# Side-chain requirements of a nanobody interface with yeast YDL144C

The starting design is a 121-residue nanobody (VHH) that has no well-defined position on its target, the uncharacterized *Saccharomyces cerevisiae* protein YDL144C. All structures here are computed, so every effect on binding is a prediction rather than a measurement.

Target sequence: MSRILVIGAGGVGVITALSLWLKKESDVSLVVRSDYDRVLKHGYTIESCDYGRLEGWRPHHIYSSVEDAASAADNQGYNYIVVTTKNIIDGPVNSRVSNIIRPVLEKNKELHGPQLTTHILLVQNGIDIEKEIWAEFPREQYRYTVLSGIQLIGSTKIGSGHISQVGQDHLSCGAFDPQDAAAIQAANDFVRMYSNEGQNFVEFDPRVRYSRWKKLLYNAAINTSTALVGLDVPRCLEFGVNKKSTEIEVFHPAMREIIAIAASEGIIIEEEFITMFTEITRKKVFKPSMCVDCEKGQLMELEVILGNPIRIAKRNGVATPTLSILYNLLVLVQAKLKERKGLLKFDEKTATLVDE

Starting nanobody sequence: EVQLVESGGGLVKPGGSLRLSCAASGRPFSSYAAAWFRQAPGKEREFVSAISSGGSTTYADSVKGRFTISRDNAKNSLYLQMNSLRAEDTAVYYCAAKYSPTYHWGQYDYWGQGTLVTVSS

A model of the two together, with the target as the first chain:
Amino acid sequence: MSRILVIGAGGVGVITALSLWLKKESDVSLVVRSDYDRVLKHGYTIESCDYGRLEGWRPHHIYSSVEDAASAADNQGYNYIVVTTKNIIDGPVNSRVSNIIRPVLEKNKELHGPQLTTHILLVQNGIDIEKEIWAEFPREQYRYTVLSGIQLIGSTKIGSGHISQVGQDHLSCGAFDPQDAAAIQAANDFVRMYSNEGQNFVEFDPRVRYSRWKKLLYNAAINTSTALVGLDVPRCLEFGVNKKSTEIEVFHPAMREIIAIAASEGIIIEEEFITMFTEITRKKVFKPSMCVDCEKGQLMELEVILGNPIRIAKRNGVATPTLSILYNLLVLVQAKLKERKGLLKFDEKTATLVDE
Amino acid sequence: EVQLVESGGGLVKPGGSLRLSCAASGRPFSSYAAAWFRQAPGKEREFVSAISSGGSTTYADSVKGRFTISRDNAKNSLYLQMNSLRAEDTAVYYCAAKYSPTYHWGQYDYWGQGTLVTVSS
Repeated sequence: MSRILVIGAGGVGVITALSLWLKKESDVSLVVRSDYDRVLKHGYTIESCDYGRLEGWRPHHIYSSVEDAASAADNQGYNYIVVTTKNIIDGPVNSRVSNIIRPVLEKNKELHGPQLTTHILLVQNGIDIEKEIWAEFPREQYRYTVLSGIQLIGSTKIGSGHISQVGQDHLSCGAFDPQDAAAIQAANDFVRMYSNEGQNFVEFDPRVRYSRWKKLLYNAAINTSTALVGLDVPRCLEFGVNKKSTEIEVFHPAMREIIAIAASEGIIIEEEFITMFTEITRKKVFKPSMCVDCEKGQLMELEVILGNPIRIAKRNGVATPTLSILYNLLVLVQAKLKERKGLLKFDEKTATLVDE
Repeated sequence: EVQLVESGGGLVKPGGSLRLSCAASGRPFSSYAAAWFRQAPGKEREFVSAISSGGSTTYADSVKGRFTISRDNAKNSLYLQMNSLRAEDTAVYYCAAKYSPTYHWGQYDYWGQGTLVTVSS
């Protein structure tokens, strides 16, 4: 029975843990931070379009921190680490994925040495998200694979210990390194353990990088624009000049730039997806996740959605006038959010940023 | 294992046309995504155009509408038709290929030696 640690207890993380728990093939642990005491005492209330209504639900184990999960006396090592947290690489150092997972990797190494391969599944947005893991954990010292999870789900924490899932669970899981046979096998095994036949849709993704670049059309053009202006997608489209300028002058140019960047990396995305992603939420009055995060005063996944593609573009000689404007304005929005959280201080007497 | 050789570069006047070819050998070209890059004197290499193994195409904004990428898998060849040429198109043009089934991150695996295109009156 696979031992699985799910890190992050937002809407995505809780539903991920629930799906694995329902399959009864896994020993499921969940890291629950702010809601830990309530979930320990009362469990979760879950209203799921896929899995039904549950009251008082818990996975097999819950922990208040990753450190506690790693140091638990009965910990026999985790086969999978499933990361569902936001990936804020310009945020606090302790929020870096490598730092979040390090206690578990160190404990697995202590318990098993090279005999346990740890499968790290990143259920996070963006591109180049695996590079931090490869850089921070040399393969001669650690035995692991890095897997990609692209989850399309409408699941929200609506209160302490309360999850509402109104959008069907779709997960695509694959290996970041398509030449890594162990990673490919681990991804296929995860698809099998996650699948609840007839209740969700889950598939092996043989082309992880293509899939992430394709999703980035929406994230880099629409999530960013809506976050910048605080509007849902239909309002962004209807409020444009002649009801056209937003898509013609912002969304489409941003998406074309992403397509060119991907192509400069050998990943060819069909231009028909520009229209598809523009239209998919035109009539759906909702705010994309980055807009929601910004409105909640939470830091945005700015670097993995915009920063990383722009850095690739600079390396490969691809022009990004639209993405660069969006990025630089959102850097200011991110700084505003950091200031409100006490992560950044501006000295008004000197009109300068206070270091440290 | 794939070897790429460009040809068709030369001197052309502004507004003129040129057709670049890239001959591939070693493995069946049909399994590869292919691209053209260029490097002007004193500048970084820049992306021009790419074509998937299935024929889908992408162009840099600076060349869209003027350049057409194509492939002939039976001849293991890649082409770039360059029309309405401008002085800023002056560069060494490189053919590049990447094995499509792996979708390896970051880089084209195989590169040609380049062919010089000069656009000058």

Residues are numbered sequentially along each chain, not by an antibody scheme. Every substitution is in the nanobody, and each variant is built on and compared with the incumbent, the best design up to that point.

## The CDR2 and CDR3 loops

The first variant, I51->V/Y59->E in CDR2, fares as poorly in the calculation as the starting design. It shortens an aliphatic side chain and exchanges an aromatic ring for an acid, but neither design is placed reliably enough for contacts to be assigned.

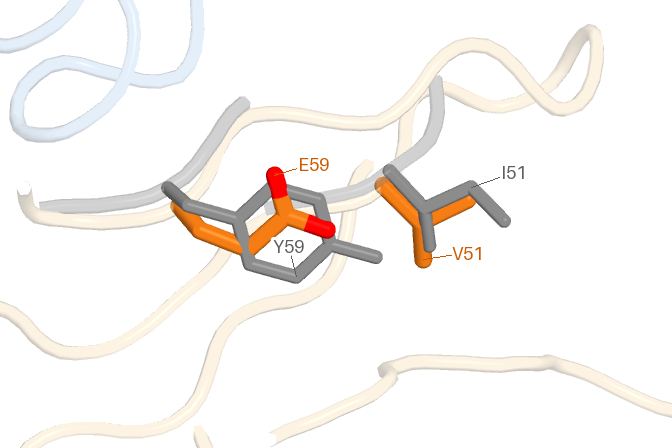
The I51->V/Y59->E sites, with old side chains gray and new ones orange; target residues, blue in close-ups, are too distant to appear here. In every panel, a dashed line is a polar contact in that particular model; the text counts only contacts that most of the models share.

In CDR3, P101->L/W105->Y is predicted to make no difference. Freeing the backbone from proline and installing a smaller aromatic ring leaves the placement uncertain, and the starting design remains the incumbent.

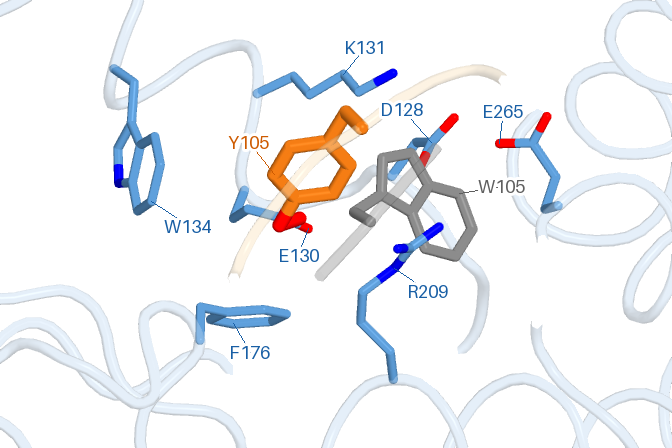
W105->Y among target residues including E130, K131, W134, F176 and R209.

The single substitution H104->R is predicted to be advantageous and is carried forward. The nanobody now adopts a defined pose, with R104 grazing target P178, Q179 and R209. Arginine's reach and hydrogen-bond donors may suit this loop region, although such light contact does not fully explain the gain.

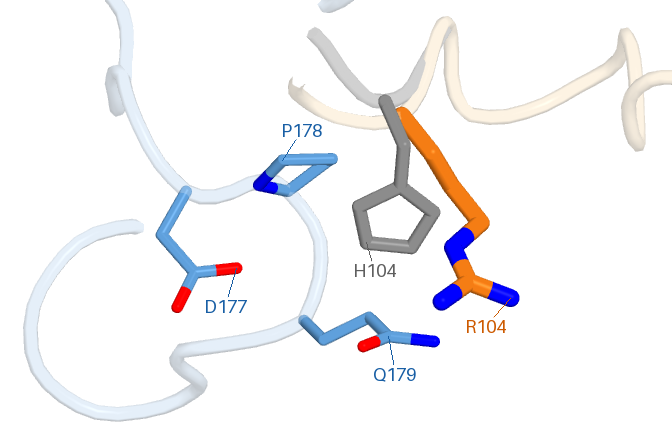
H104->R beside target D177, P178 and Q179.

S100->P/P101->L/R104->N is strongly disfavored by the calculation. Binder S100 and P101 have no lasting contact in the incumbent, and R104 only a marginal one, yet the defined pose disappears. Moving the proline may reshape CDR3, and asparagine lacks arginine's length and charge, but these effects cannot be separated.

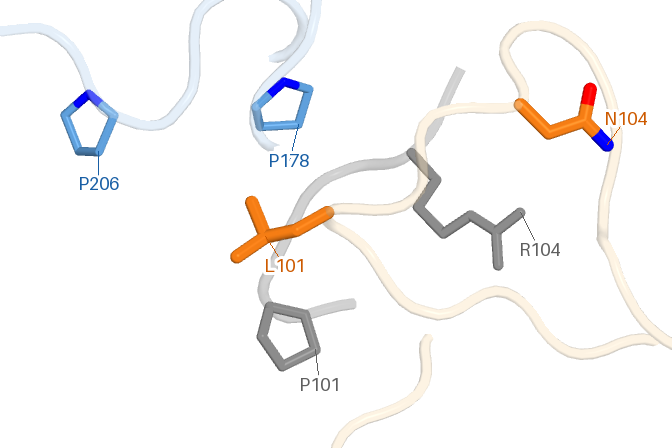
R104->N and P101->L with target P178 and P206, the old binder superimposed on the new pose.

A50->Y/K98->H/Q107->D is predicted to weaken binding greatly. In the incumbent, A50 lies just against target A263 and I268, K98 hydrogen-bonds to the backbone of target E265 and rests on G266, and Q107 hydrogen-bonds to target N316. The variant has no reliable placement, perhaps because tyrosine crowds a small space or because the shorter polar side chains miss their partners.

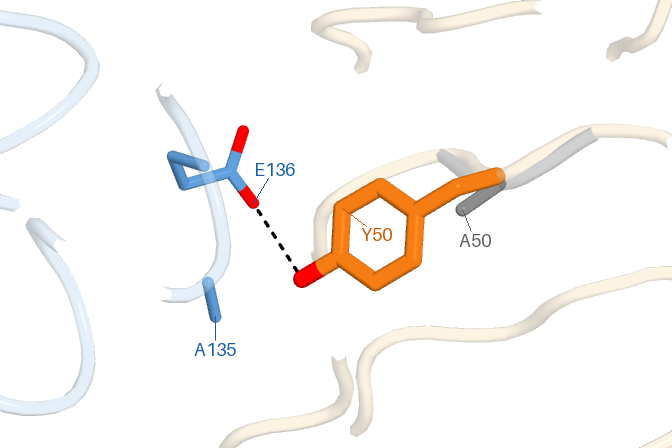
A50->Y with target A135 and E136, the old binder overlaid on the new pose.

With R27->F/P101->K/R104->H, the design is far inferior by the score. Neither R27, in CDR1, nor P101 steadily engages the target beforehand, while the reversion at 104 removes the arginine near target P178 and Q179. The pose is again unresolved, plausibly through that reversion, since the opposite change alone establishes it.

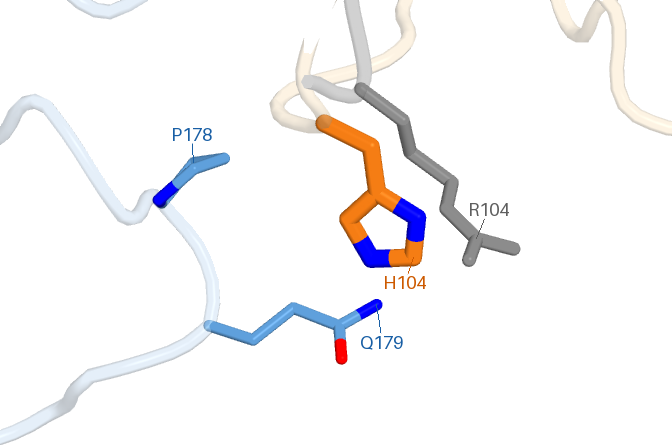
R104->H next to target P178 and Q179.

A50->V/T58->V/W105->D is predicted to be damaging. In the incumbent, T58 rests on target I259, A260 and A263, close to the light contacts of A50, and W105 lies against target K131, W134 and R209. No dependable pose survives. Aspartate might seem suited to two basic neighbours, but it cannot supply a ring's broad surface; the valines may also contribute.

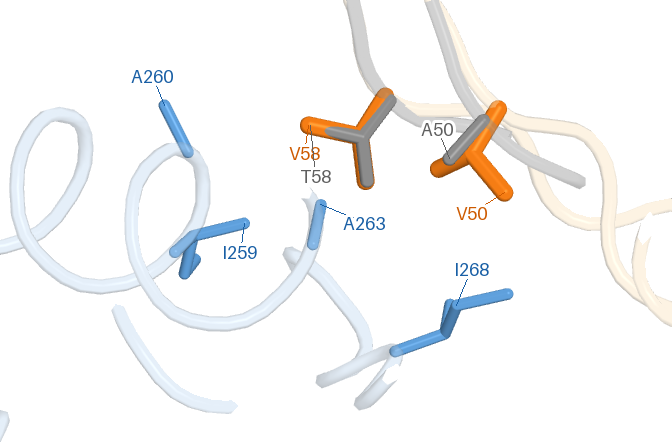
T58->V and A50->V with target I259, A260, A263 and I268.

## CDR1 and the loops facing CDR3

R27->F/P28->T/P101->K is predicted to bind much more tightly and becomes the incumbent. Positions 27 and 28 make no persistent contact before or after, and K101 only brushes target R207, while binder R104 now settles against target P178. These modest changes suggest an indirect benefit, perhaps from replacing two prolines, and no single substitution can take the credit.

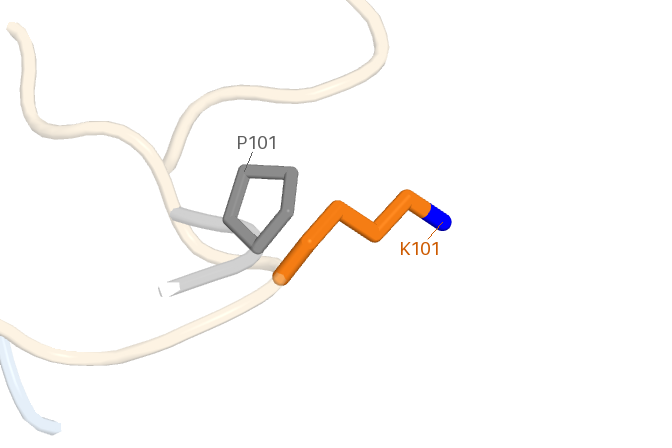
P101->K, with no target residue near enough to be drawn.

The calculation heavily disfavors S56->R/R104->N/W105->R. The incumbent's S56 only skims target I268 and E270, but R104 lies on target P178 and hydrogen-bonds to Q179, and W105 contacts target W134, D177 and R209. The variant has no settled orientation. Shortening residue 104 and putting a positive charge in place of the ring beside target R209 are both plausible causes.

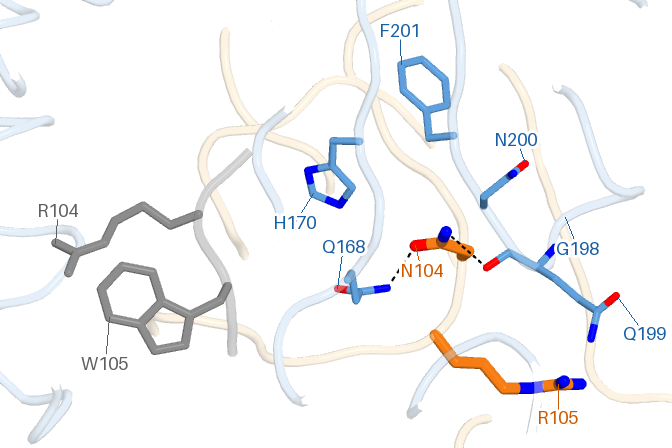
R104->N and W105->R with target residues including Q168, H170 and F201, the old binder superimposed on the new pose.

T58->I/S100->P is predicted to bind more weakly. Isoleucine keeps threonine's contacts with target I259 and A263 but not A260, and proline gives up serine's faint contact with target R207. Despite a new backbone hydrogen bond between binder F47 and target G317, binder T102 leaves target P178 and Y103 leaves target R207 and Y210. This pattern suggests that proline distorts CDR3, though its effect is not isolated.

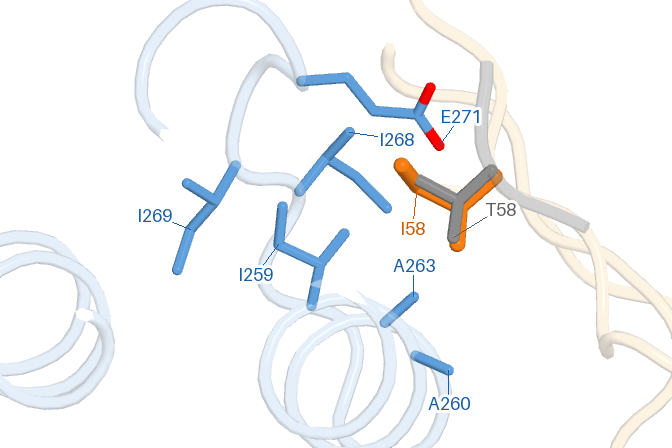
T58->I with target residues including I259, A260, A263 and I268.

S100->Y/T102->I is far inferior by the score. Y100 finds no steady partner, and residue 102 shifts from target P178 to Q179. Binder Y103 trades target Y210 for R209, R104 loses target P178, and W105 loses target W134. As in the preceding variant, binder K98 approaches the like charge of target R209. The larger side chains appear to displace the loop.

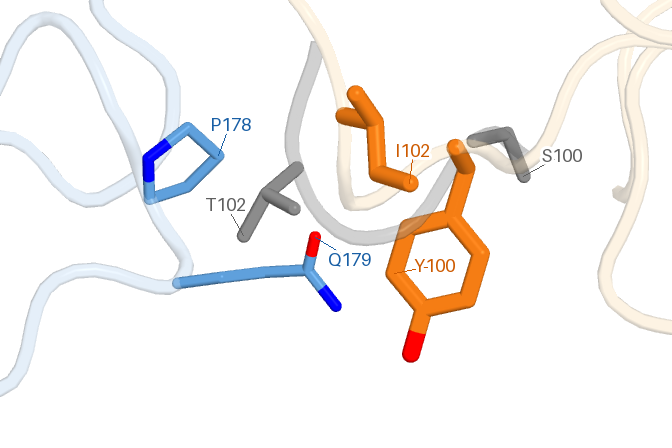
T102->I and S100->Y with target P178 and Q179, the old binder overlaid on the new pose.

## The CDR3 aromatics and the CDR2 edge

W105->Y, now on its own, is predicted to strengthen binding and is retained. Tryptophan contacts target W134, D177 and R209; tyrosine keeps W134 and R209 and also lies against E130, K131 and F176. It hydrogen-bonds to target E130 and the backbone of F176, suggesting that a ring tipped with a hydroxyl suits this partly aromatic, partly polar site. The same substitution brings no benefit alongside P101->L in the starting design, so its value apparently depends on the surrounding loop.

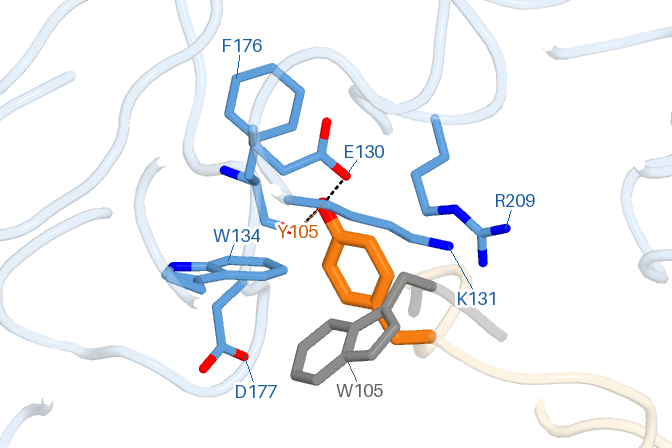
W105->Y amid target E130, K131, W134, F176, D177 and R209.

T58->V/Y108->W is predicted to be tolerated, with essentially no change, and the incumbent stays. Valine, similar to threonine in shape, keeps target I259 and A263 and adds A260. Y108 hydrogen-bonds to the backbone of target A263 and G266, whereas W108 bonds to that of S264; both rings rest on E265 and G266. Binder K64 loses its salt bridge with target E271, possibly offset by a hydrogen bond from K98 to the target's E265 backbone.

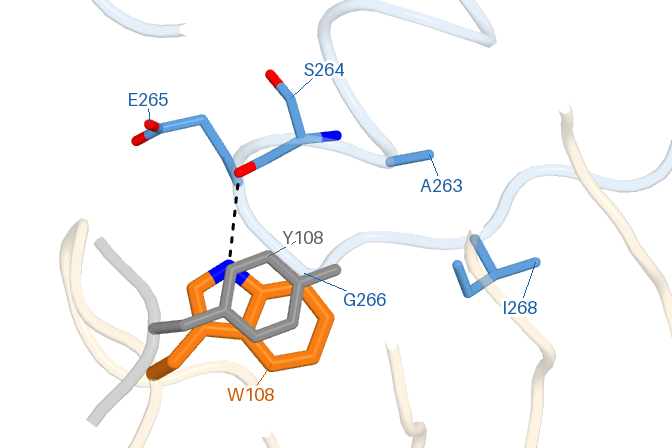
Y108->W against target A263, S264, E265, G266 and I268.

For R104->K/G106->Y, the prediction is much weaker binding. Arginine's light contacts with target Q179 and R209 give way to a backbone hydrogen bond from K104 to R209, while Y106, like the glycine, scarcely reaches target E265. Binder T102 moves from target P178 to Q179, and Y103 from target R207 to W134. The loop may need glycine's flexibility, arginine's particular shape, or both.

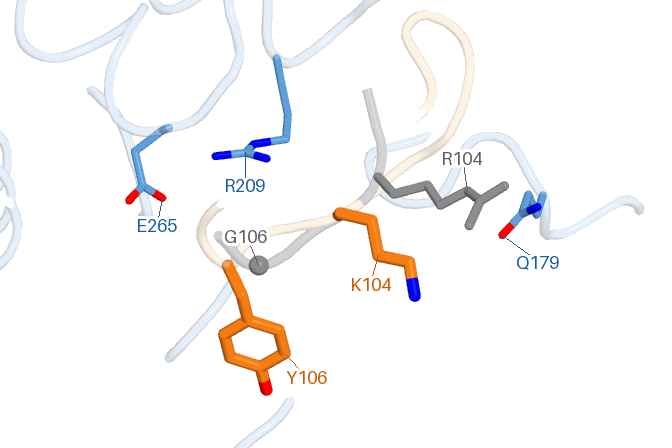
R104->K/G106->Y with target Q179, R209 and E265.

S56->R/Y108->W is disfavored by the calculation. Where serine hardly meets the target, R56 forms salt bridges with target E270 and E272, and W108 again exchanges tyrosine's hydrogen bonds for one to the target's S264 backbone. Binder K64 loses target E271, and K98 no longer rests on target E265 and G266, though it bonds to the E265 backbone. Because W108 is tolerated alongside V58, suspicion falls on R56 or the pairing, but the contacts give no clear explanation.

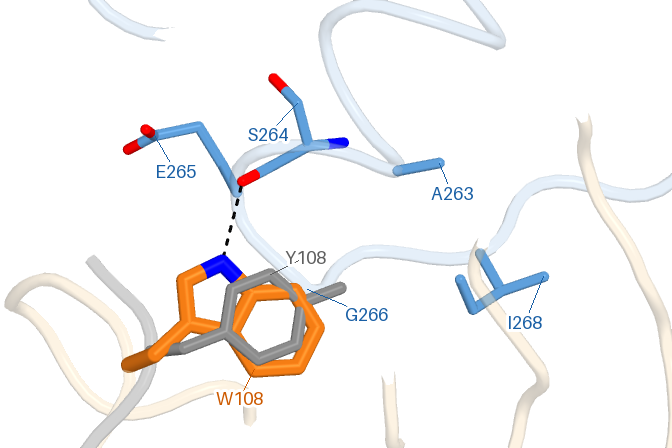
Y108->W beside the target segment from A263 to G266, together with I268.

## The assembled interface

The best design carries R27->F/P28->T/P101->K/H104->R/W105->Y. It is far superior to the start by the score, and its interface is predicted with moderate confidence.

Final nanobody sequence: EVQLVESGGGLVKPGGSLRLSCAASGFTFSSYAAAWFRQAPGKEREFVSAISSGGSTTYADSVKGRFTISRDNAKNSLYLQMNSLRAEDTAVYYCAAKYSKTYRYGQYDYWGQGTLVTVSS

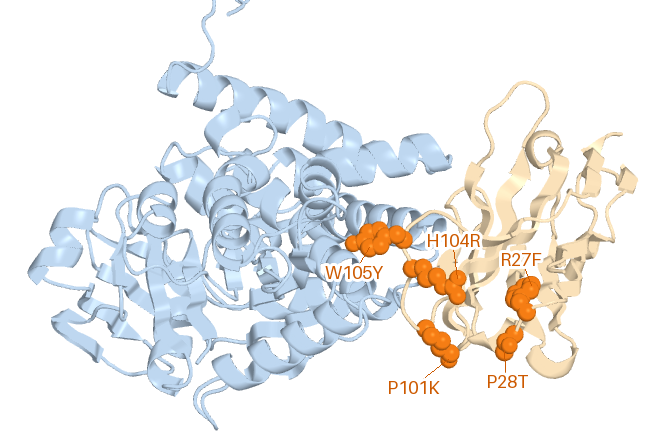
The whole final complex, with the target pale blue, the binder pale orange and side chains that differ from the start as orange spheres.

The predictions favor an interface built around CDR3 aromatics. Binder Y105 combines packing and hydrogen bonding near target E130, W134 and F176, while Y103 spans target R207, Y210, G266 and I267. Position 108 suits a hydrogen-bonding ring against the target backbone from A263 to G266, with tryptophan showing no advantage over tyrosine. Arginine is favored at 104 despite its light contact, and binder K98 and T102 rest on target E265 and P178 respectively. F27, T28 and K101 are favored as a group, apparently for indirect reasons.

Outside CDR3, a compact threonine or valine at 58 fits against target I259 and A263, and binder S52 meets target I268. The framework also participates: F37, E46 and F47 cover the target around S264 and N316 to V318, and K64 pairs with target E271.

The calculation disfavors combinations that put proline or bulk at 100, enlarge residues 50, 102 or 106, replace R104, or exchange the ring at 105 for a charge, although none of these is tested alone. New salt bridges from position 56 likewise bring no predicted gain in the pairing tried. Overall, the predictions favor keeping CDR3 seated on the target while matching its aromatic side chains to nearby polar groups.